The target was a TNase-like domain-containing protein from Pseudomonadota, possibly a single domain of it.

Target sequence: MRDRGCILIDYDDKALSRKFRLWFPFTVCGAITIATIIASPTNVEAAERVKLSTAIEKCTASVRNTCVVDGDTLWLRGNKIRVADIDTPEISEPKCPSELALGNRATERFIALINEGPFEMQAWPGRGVDRYRRKLRVLVRNGRSLGDLLVSEGLARTWTGRREPWCDR

Starting binder sequence: QYDASFIDNDPDNQSPEYYRRQFEKTRRRYLEAREEARRNPSREMEDYLETLRGRMRYAREKMQ

Predicted structure:
């Protein structure tokens, strides 16, 4: 990972303190610093670049810091992330054999996609956190949604605003 | 070698009572699926049944 050190703004959190102000310890990473500041007051999206130092794995009963829950949900550094542009079959309470089987495949594929390299997390338009306190994000690599890749492989559905059944269809 | 995919990984929800509830839910699904397997056997159904059996065993051990 290059050490460009620029201020990468995480707009969805309240835990980050940004007592930046008035001074300007500004970065010498150069021309980009000012442009990023412009975006912050309007909650303009800032894509967070993610590069994992070790391969991500499926969550266990005790591991919750950085791990994959299922095909559309993961923990990243203590934050629960919902991949907001898609829906995948349930593996926790599957209602039929095909839902479990497809959900397991989606989970394994999502893990593989994440482990292929760095990606960006983009805030879901209009809403950065759901009522369950999960961060709503779209995961993007090379201009393509990882969720859309799962959809194209038949492992997910594009989110339509509601959950659709996976059994009996 | 535990399939813990059915477990809410929030530690506050992993009490013995939680595991008792999970055991009962999983058992209901298992019995229903076993009936369906008699009518419509398949490898996918057998894998499903085996998964549910493993989850019941896990939950029973954690109820203790």
């Amino acid at each position: 990972m290059r050490d460009r050190g620029c201020i990468l703004i995480d707009y969805d959190d309240k835990a980050l303190s940004r007592k930046f102000r008035l001074w300007f310890p500004f970065t010498v990473c150069g021309a980009i610093t000012i442009a990023t500041i412009i975006a912050s007051p309007t909650n303009v999206e800032a894509a967070e670049r993610v590069k994992l130092s070790t391969a991500i794995e499926k969550c266990t009963a005790s591991v919750r810091n950085t791990c994959v829950v299922d095909g559309d949900t993961l923990w990243l550094r203590g934050n629960k992330i919902r991949v907001a542009d898609i829906d995948t079959p349930e593996i926790s309470e599957p209602k039929c054999p095909s839902e479990l089987a497809l959900g397991n495949r989606a989970t394994e594929r999502f893990i593989a996609l994440i482990n292929e390299g760095p990606f960006e997390m983009q805030a879901w338009p209009g809403r950065g956190v759901d009522r369950y306190r999960r961060k709503l994000r779209v995961l993007v690599r090379n201009g393509r949604s990882l969720g859309d890749l799962l959809v194209s492989e038949g492992l997910a559905r594009t989110w339509t605003g509601r959950r659709e059944p996976w059994c009996d269809r | 070698q535990y399939d813990a995919s059915f477990i809410d990984n929030d530690p506050d929800n992993q009490s013995p009572e939680y595991y008792r509830r999970q055991f009962e839910k999983t058992r209901r699904r298992y019995l229903e699926a076993r009936e369906e397997a008699r009518r419509n056997p398949s490898r996918e159904m057998e894998d499903y049944l085996e998964t549910l059996r493993g989850r019941m065993r896990y939950a029973r051990e954690k109820m203790q």

All structures and binding outcomes here were predicted by computation, and none was measured.

## Trial 1: p.Gln22Lys and p.Tyr48Phe

Gln22, in the binder's first helix, had no stable contact. Tyr48, in its second helix, lay against target Pro94, Cys96, Pro97 and Leu100 and hydrogen-bonded to the Pro94 backbone. The double mutant was predicted to outbind the starting design and became the parent.

Lys22 formed a salt bridge with target Glu93, while Phe48 kept the packing without the hydrogen bond. Either the charge pair or a purely nonpolar ring on this hydrophobic patch could have helped.

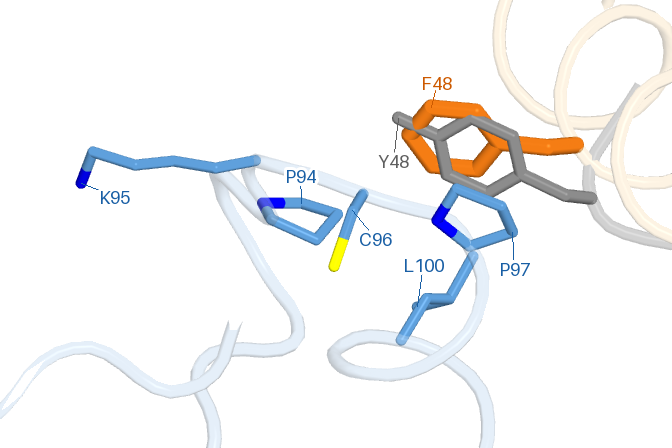
Binder p.Tyr48Phe beside target Pro94 to Pro97 and Leu100, with the old side chain gray, the new one orange and target residues blue. In every panel, a dashed line is a polar contact in that particular model; a bond that most other predictions lack is treated as absent in the text.

## Trial 2: p.Arg29Glu

Binder Arg29, in the first helix, rested on target Lys95 and hydrogen-bonded to the Pro94 backbone. With this mutation, predicted binding was severely compromised.

No reliable binding arrangement emerged. Glutamate might have paired with Lys95, but it lacks arginine's reach and hydrogen-bond donors, and target Glu93 may have repelled it.

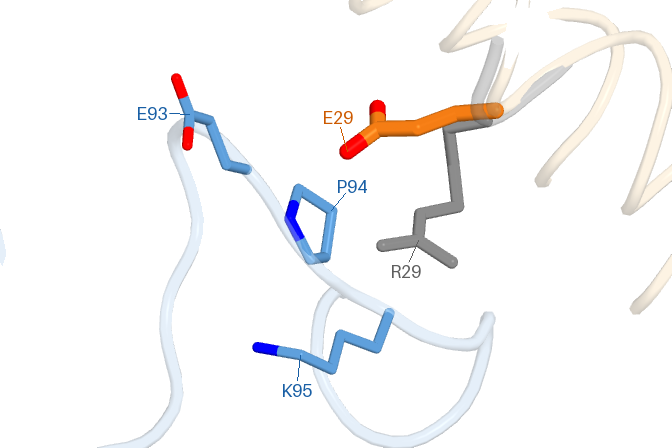
Binder p.Arg29Glu, overlaid on the parent's pose, with target Glu93, Pro94 and Lys95.

## Trial 3: p.Asp10Gln

Asp10, in the binder's N-terminal loop, lay against Trp75 on a target strand. The change seemed to hurt predicted binding.

Gln10 only grazed target Trp75 and Lys80, and binder Asn9 lost its hydrogen bond to the target's Val63 backbone. A short, acidic side chain probably seated this loop better near Lys80.

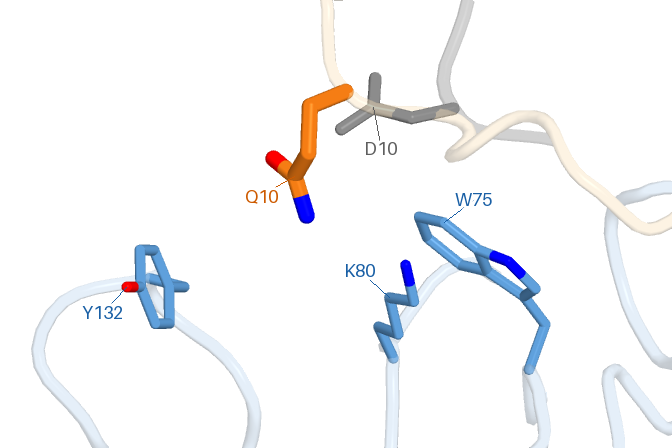
Binder p.Asp10Gln with target Trp75, Lys80 and Tyr132.

## Trial 4: p.Ser5Glu

Ser5, in the same binder loop, brushed target Lys58, Ile91 and Ser92. For this mutation, computed binding held roughly steady, and the parent was retained.

Glu5 packed against target Ile91 and Asn104. Binder Asp10 gained a salt bridge to target Lys80, but binder Asp8 and Lys22 lost theirs, so gains and losses may have cancelled.

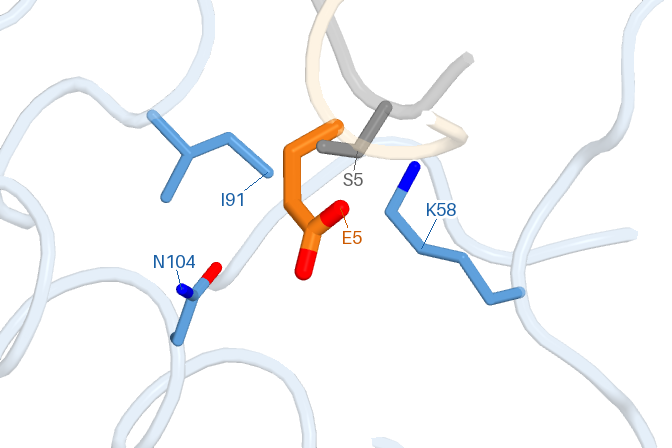
Binder p.Ser5Glu with target Lys58, Ile91 and Asn104.

## Trial 5: p.Lys25Arg

Binder Lys25, in the first helix, formed a salt bridge with Glu93 in a target loop. Upon mutation, the complex was predicted to form more readily, and this variant became the parent.

Arg25 kept the bridge and also packed against Glu93, probably because its broad guanidinium group offered more surface. Elsewhere, binder Asp10 paired with target Lys80 and binder Pro11 met target Trp75, although binder Arg29 lost its backbone hydrogen bond.

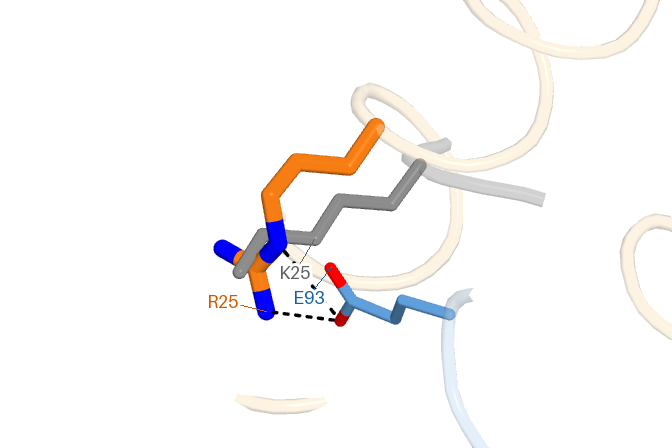
Binder p.Lys25Arg with target Glu93.

## Trial 6: p.Asn9Asp and p.Arg55Tyr

Asn9, in the binder's loop, hydrogen-bonded to the target's Thr60 backbone and leaned on Arg64. Binder Arg55, in the second helix, hydrogen-bonded to the backbone of target Ile91 and Ser92. The double mutant was predicted to underperform the parent badly.

It could not be placed on the target with confidence. Backbone carbonyls need donors, which aspartate lacks and tyrosine supplies sparingly, so either mutation could have been responsible.

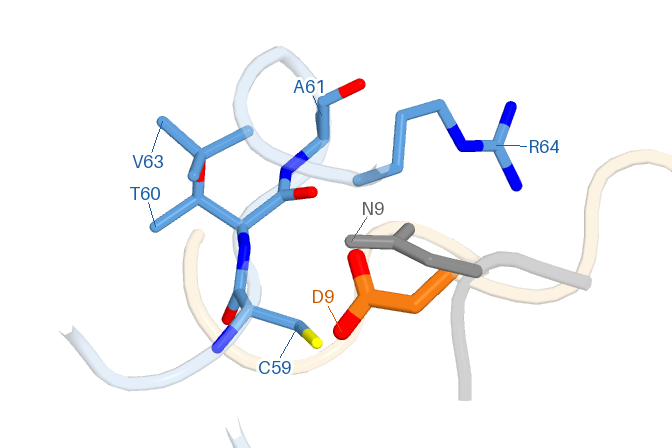
Binder p.Asn9Asp, overlaid on the parent's pose, with target Cys59, Thr60, Ala61, Val63 and Arg64.

## Trial 7: p.Arg25Phe

Binder Arg25 both packed against and salt-bridged target Glu93. With phenylalanine there, expected binding was greatly weakened.

Phe25 still touched Glu93 but could not pair with its charge, and binder Phe48 lost contact with target Lys95. Since lysine and arginine both served here, positive charge apparently mattered more than bulk.

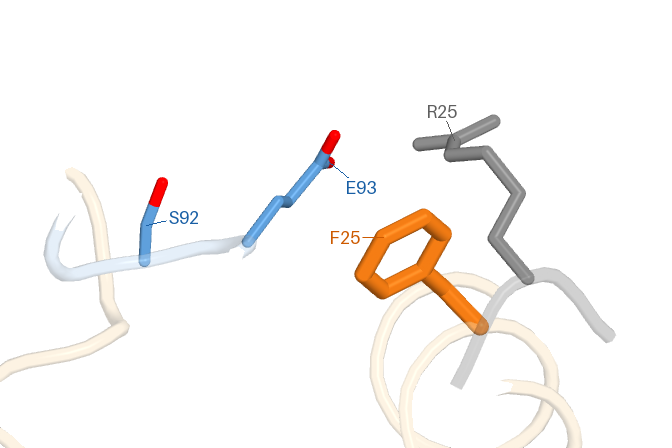
Binder p.Arg25Phe with target Ser92 and Glu93.

## Trial 8: p.Asn9Gln and p.Thr51Ile

Binder Asn9 engaged target Thr60 and Arg64, while Thr51, in the binder's second helix, just reached target Leu100. Together, the changes seemed to hurt predicted binding greatly.

The binder adopted a different pose, with Gln9 making no lasting contact and Ile51 against target Pro94 and Leu100. The longer amide may have misfit the target's loop, or isoleucine may have crowded the helix.

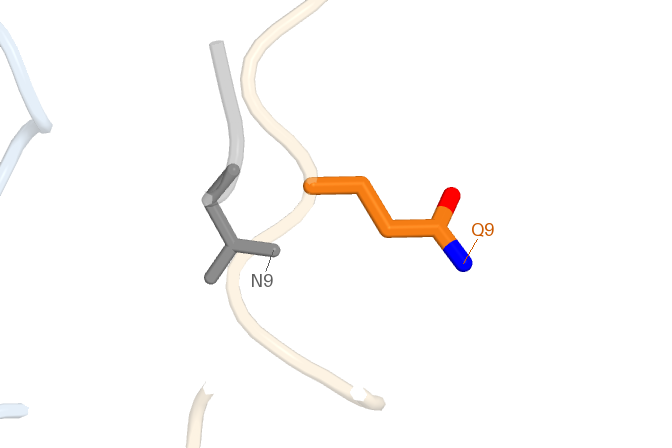
Binder p.Asn9Gln, with the old binder overlaid on the new pose and no target residue near enough to draw.

## Trial 9: p.Arg55Asn

Binder Arg55 hydrogen-bonded to the target backbone at Ile91 and Ser92. For asparagine at this position, modelled binding was lower.

Asn55 bonded only to the Ser92 backbone, and the binder docked differently. The short amide probably could not span this stretch as arginine had.

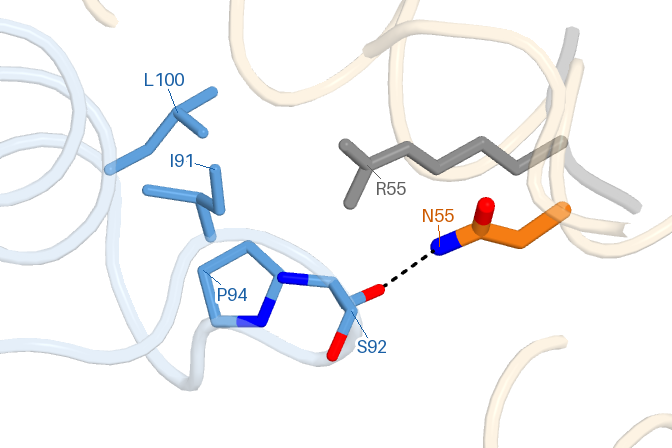
Binder p.Arg55Asn with target Ile91, Ser92, Pro94 and Leu100.

## Trial 10: p.Glu44Trp and p.Arg55Leu

Glu44, early in the binder's second helix, skimmed target Pro97, and binder Arg55 held the target's Ile91 and Ser92 backbone. Upon these mutations, the complex was predicted to form less readily.

The pose shifted. Trp44 covered target Pro97, Ser98 and Ala101, while Leu55 touched Ser92 without hydrogen bonding. Losing arginine's donors was a plausible cause, consistent with trial 9, but tryptophan's effect was not isolated.

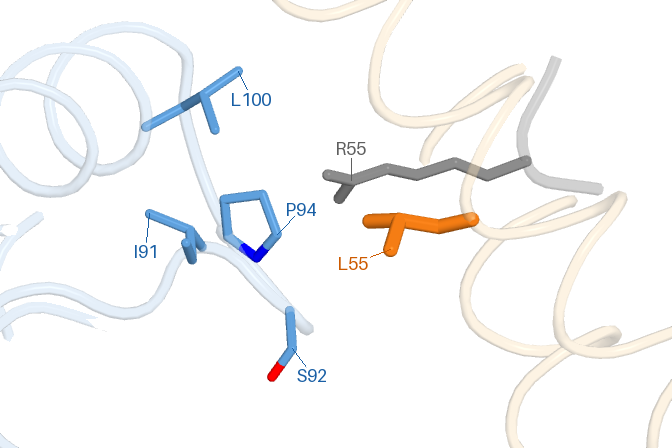
Binder p.Arg55Leu with target Ile91, Ser92, Pro94 and Leu100.

## Trial 11: p.Ala59Tyr

Binder Ala59, late in the second helix, had no persistent target contact. The mutant was predicted to outbind the parent and replaced it.

Tyr59 only brushed target Ser92. Binder Ser5 traded packing on target Ile91 for a backbone hydrogen bond to Lys58, and binder Glu44 settled against target Pro97. These small changes did not clearly explain the gain.

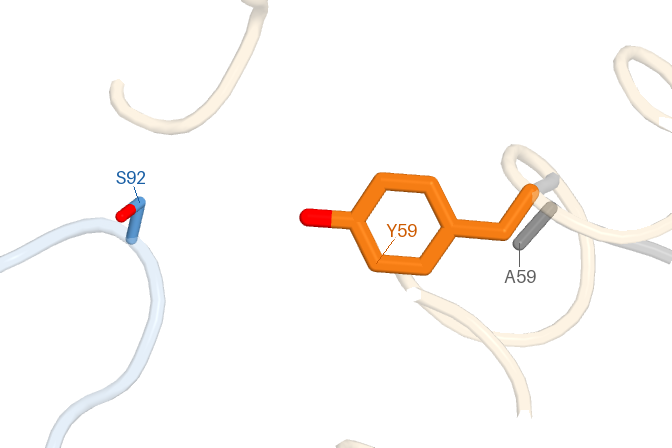
Binder p.Ala59Tyr with target Ser92.

## Trial 12: p.Thr51His

Binder Thr51 made only glancing contact with target Leu100. With histidine in its place, predicted binding was heavily compromised.

His51 hydrogen-bonded to the target's Ser92 backbone and packed against Pro94 and Leu100. However, the pose shifted, and binder Asp10 lost target Trp75 and Lys80. As isoleucine may have done earlier, the larger residue probably bought local contacts at the expense of the overall fit.

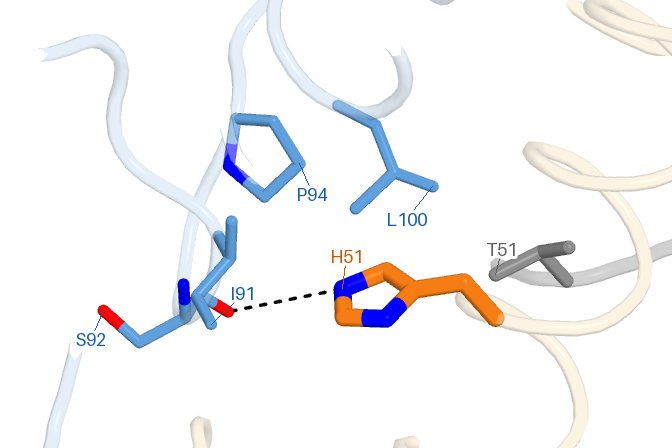
Binder p.Thr51His with target Ile91, Ser92, Pro94 and Leu100.

## Trial 13: p.Glu44Gln and p.Thr51His

Binder Glu44 rested on target Pro97, and binder Thr51 lightly touched Leu100 in the same target helix. This pair of changes seemed to hurt predicted binding.

Gln44 lay against target Ala101. His51 repeated its contacts from trial 12, again with a shifted pose and binder Asp10 detached. The loss was milder than with histidine alone, so glutamine may have partly compensated.

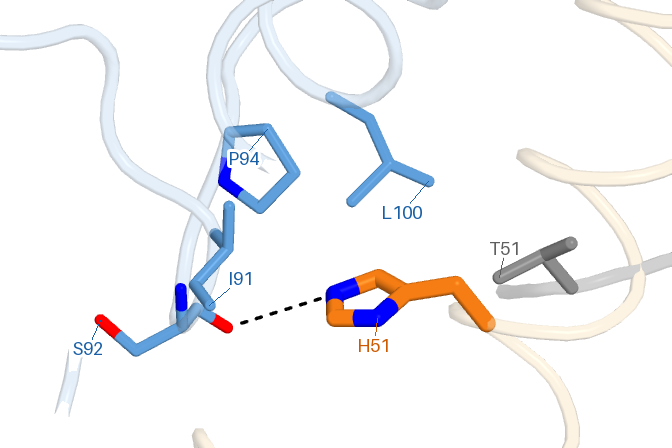
Binder p.Thr51His, in the double mutant, with target Ile91, Ser92, Pro94 and Leu100.

## Trial 14: p.Phe48Met

Binder Phe48 covered target Pro94, Lys95, Cys96, Pro97 and Leu100. For methionine here, computed binding was far lower.

Met48 kept the prolines and Cys96 but lost Lys95 and Leu100. A flexible chain, though hydrophobic, probably covered this patch less well than a flat ring.

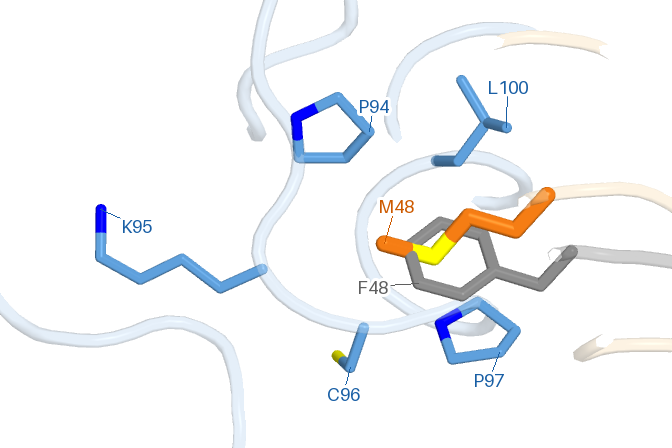
Binder p.Phe48Met with target Pro94 to Pro97 and Leu100.

## Trial 15: p.Phe48Tyr

This mutation restored the starting residue where binder Phe48 spanned target Pro94 to Pro97 and Leu100. Upon reversion, the complex was predicted to form much less readily.

Tyr48 hydrogen-bonded to the target's Pro94 and Cys96 backbone but lost Lys95, and the binder's loop gave up contacts with target Lys58, Trp75 and Lys80. Accommodating the hydroxyl may have cost more than its bonds returned, suggesting that Phe48 had contributed in trial 1.

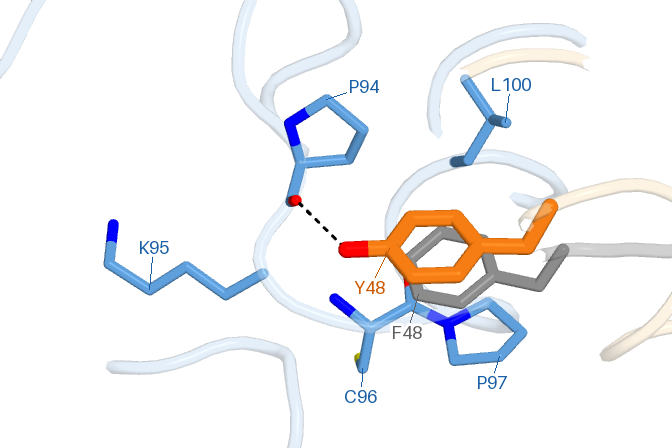
Binder p.Phe48Tyr with target Pro94 to Pro97 and Leu100.

## Trial 16: p.Asn13Asp

Asn13, in the binder's loop, grazed target Lys80. The mutant was predicted to underperform the parent.

Asp13 made no stable contact, despite the nearby positive charge. The contacts did little to explain the loss, though added acidity may have unsettled an already aspartate-rich loop.

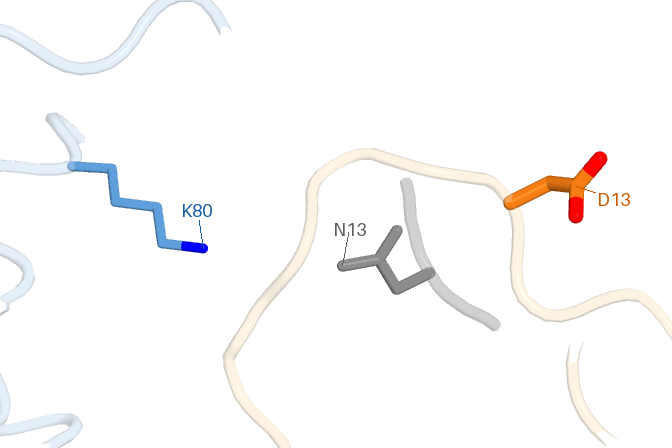
Binder p.Asn13Asp with target Lys80.

## The final design and the target's preferences

The best design came from trial 11 and carried p.Gln22Lys, p.Lys25Arg, p.Tyr48Phe and p.Ala59Tyr. Its interface was modelled with confidence, and it was predicted to bind far better than the starting design.

Final binder sequence: QYDASFIDNDPDNQSPEYYRRKFERTRRRYLEAREEARRNPSREMEDFLETLRGRMRYYREKMQ

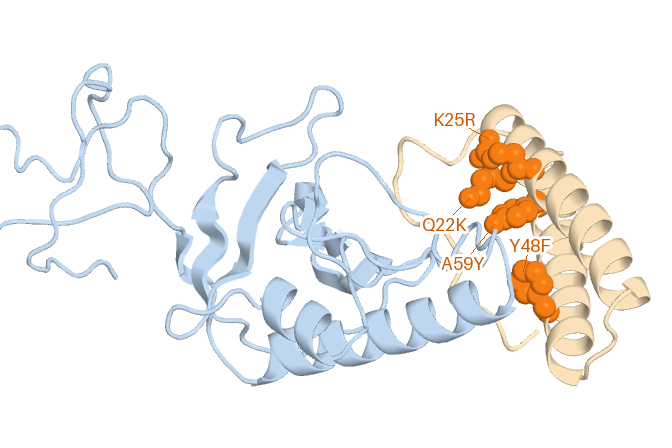
The final complex, with the target pale blue, the binder pale orange and side chains that differ from the start as orange spheres.

The predictions favored phenylalanine at binder position 48, over the target patch from Pro94 to Leu100, and positive charge facing target Glu93, from Arg25 and probably Lys22. They also favored long hydrogen-bond donors, with binder Arg55 reaching the target's Ile91 and Ser92 backbone and Arg29 retained despite its like-charged target neighbor, Lys95.

In the binder's loop, they favored Asp10 against target Trp75 and Lys80. Binder Asn9, which engaged target Cys59, Val63, Arg64 and Trp75, looked worth keeping, although it was never mutated alone. Binder position 5 tolerated glutamate, and Tyr59 helped for unclear reasons.

The predictions disfavored removing the positive charge at binder positions 25, 29 or 55, placing methionine or tyrosine at 48, enlarging Thr51, and adding an acid at 13. Extra local contacts were often no advantage when the rest of the binder moved to make them.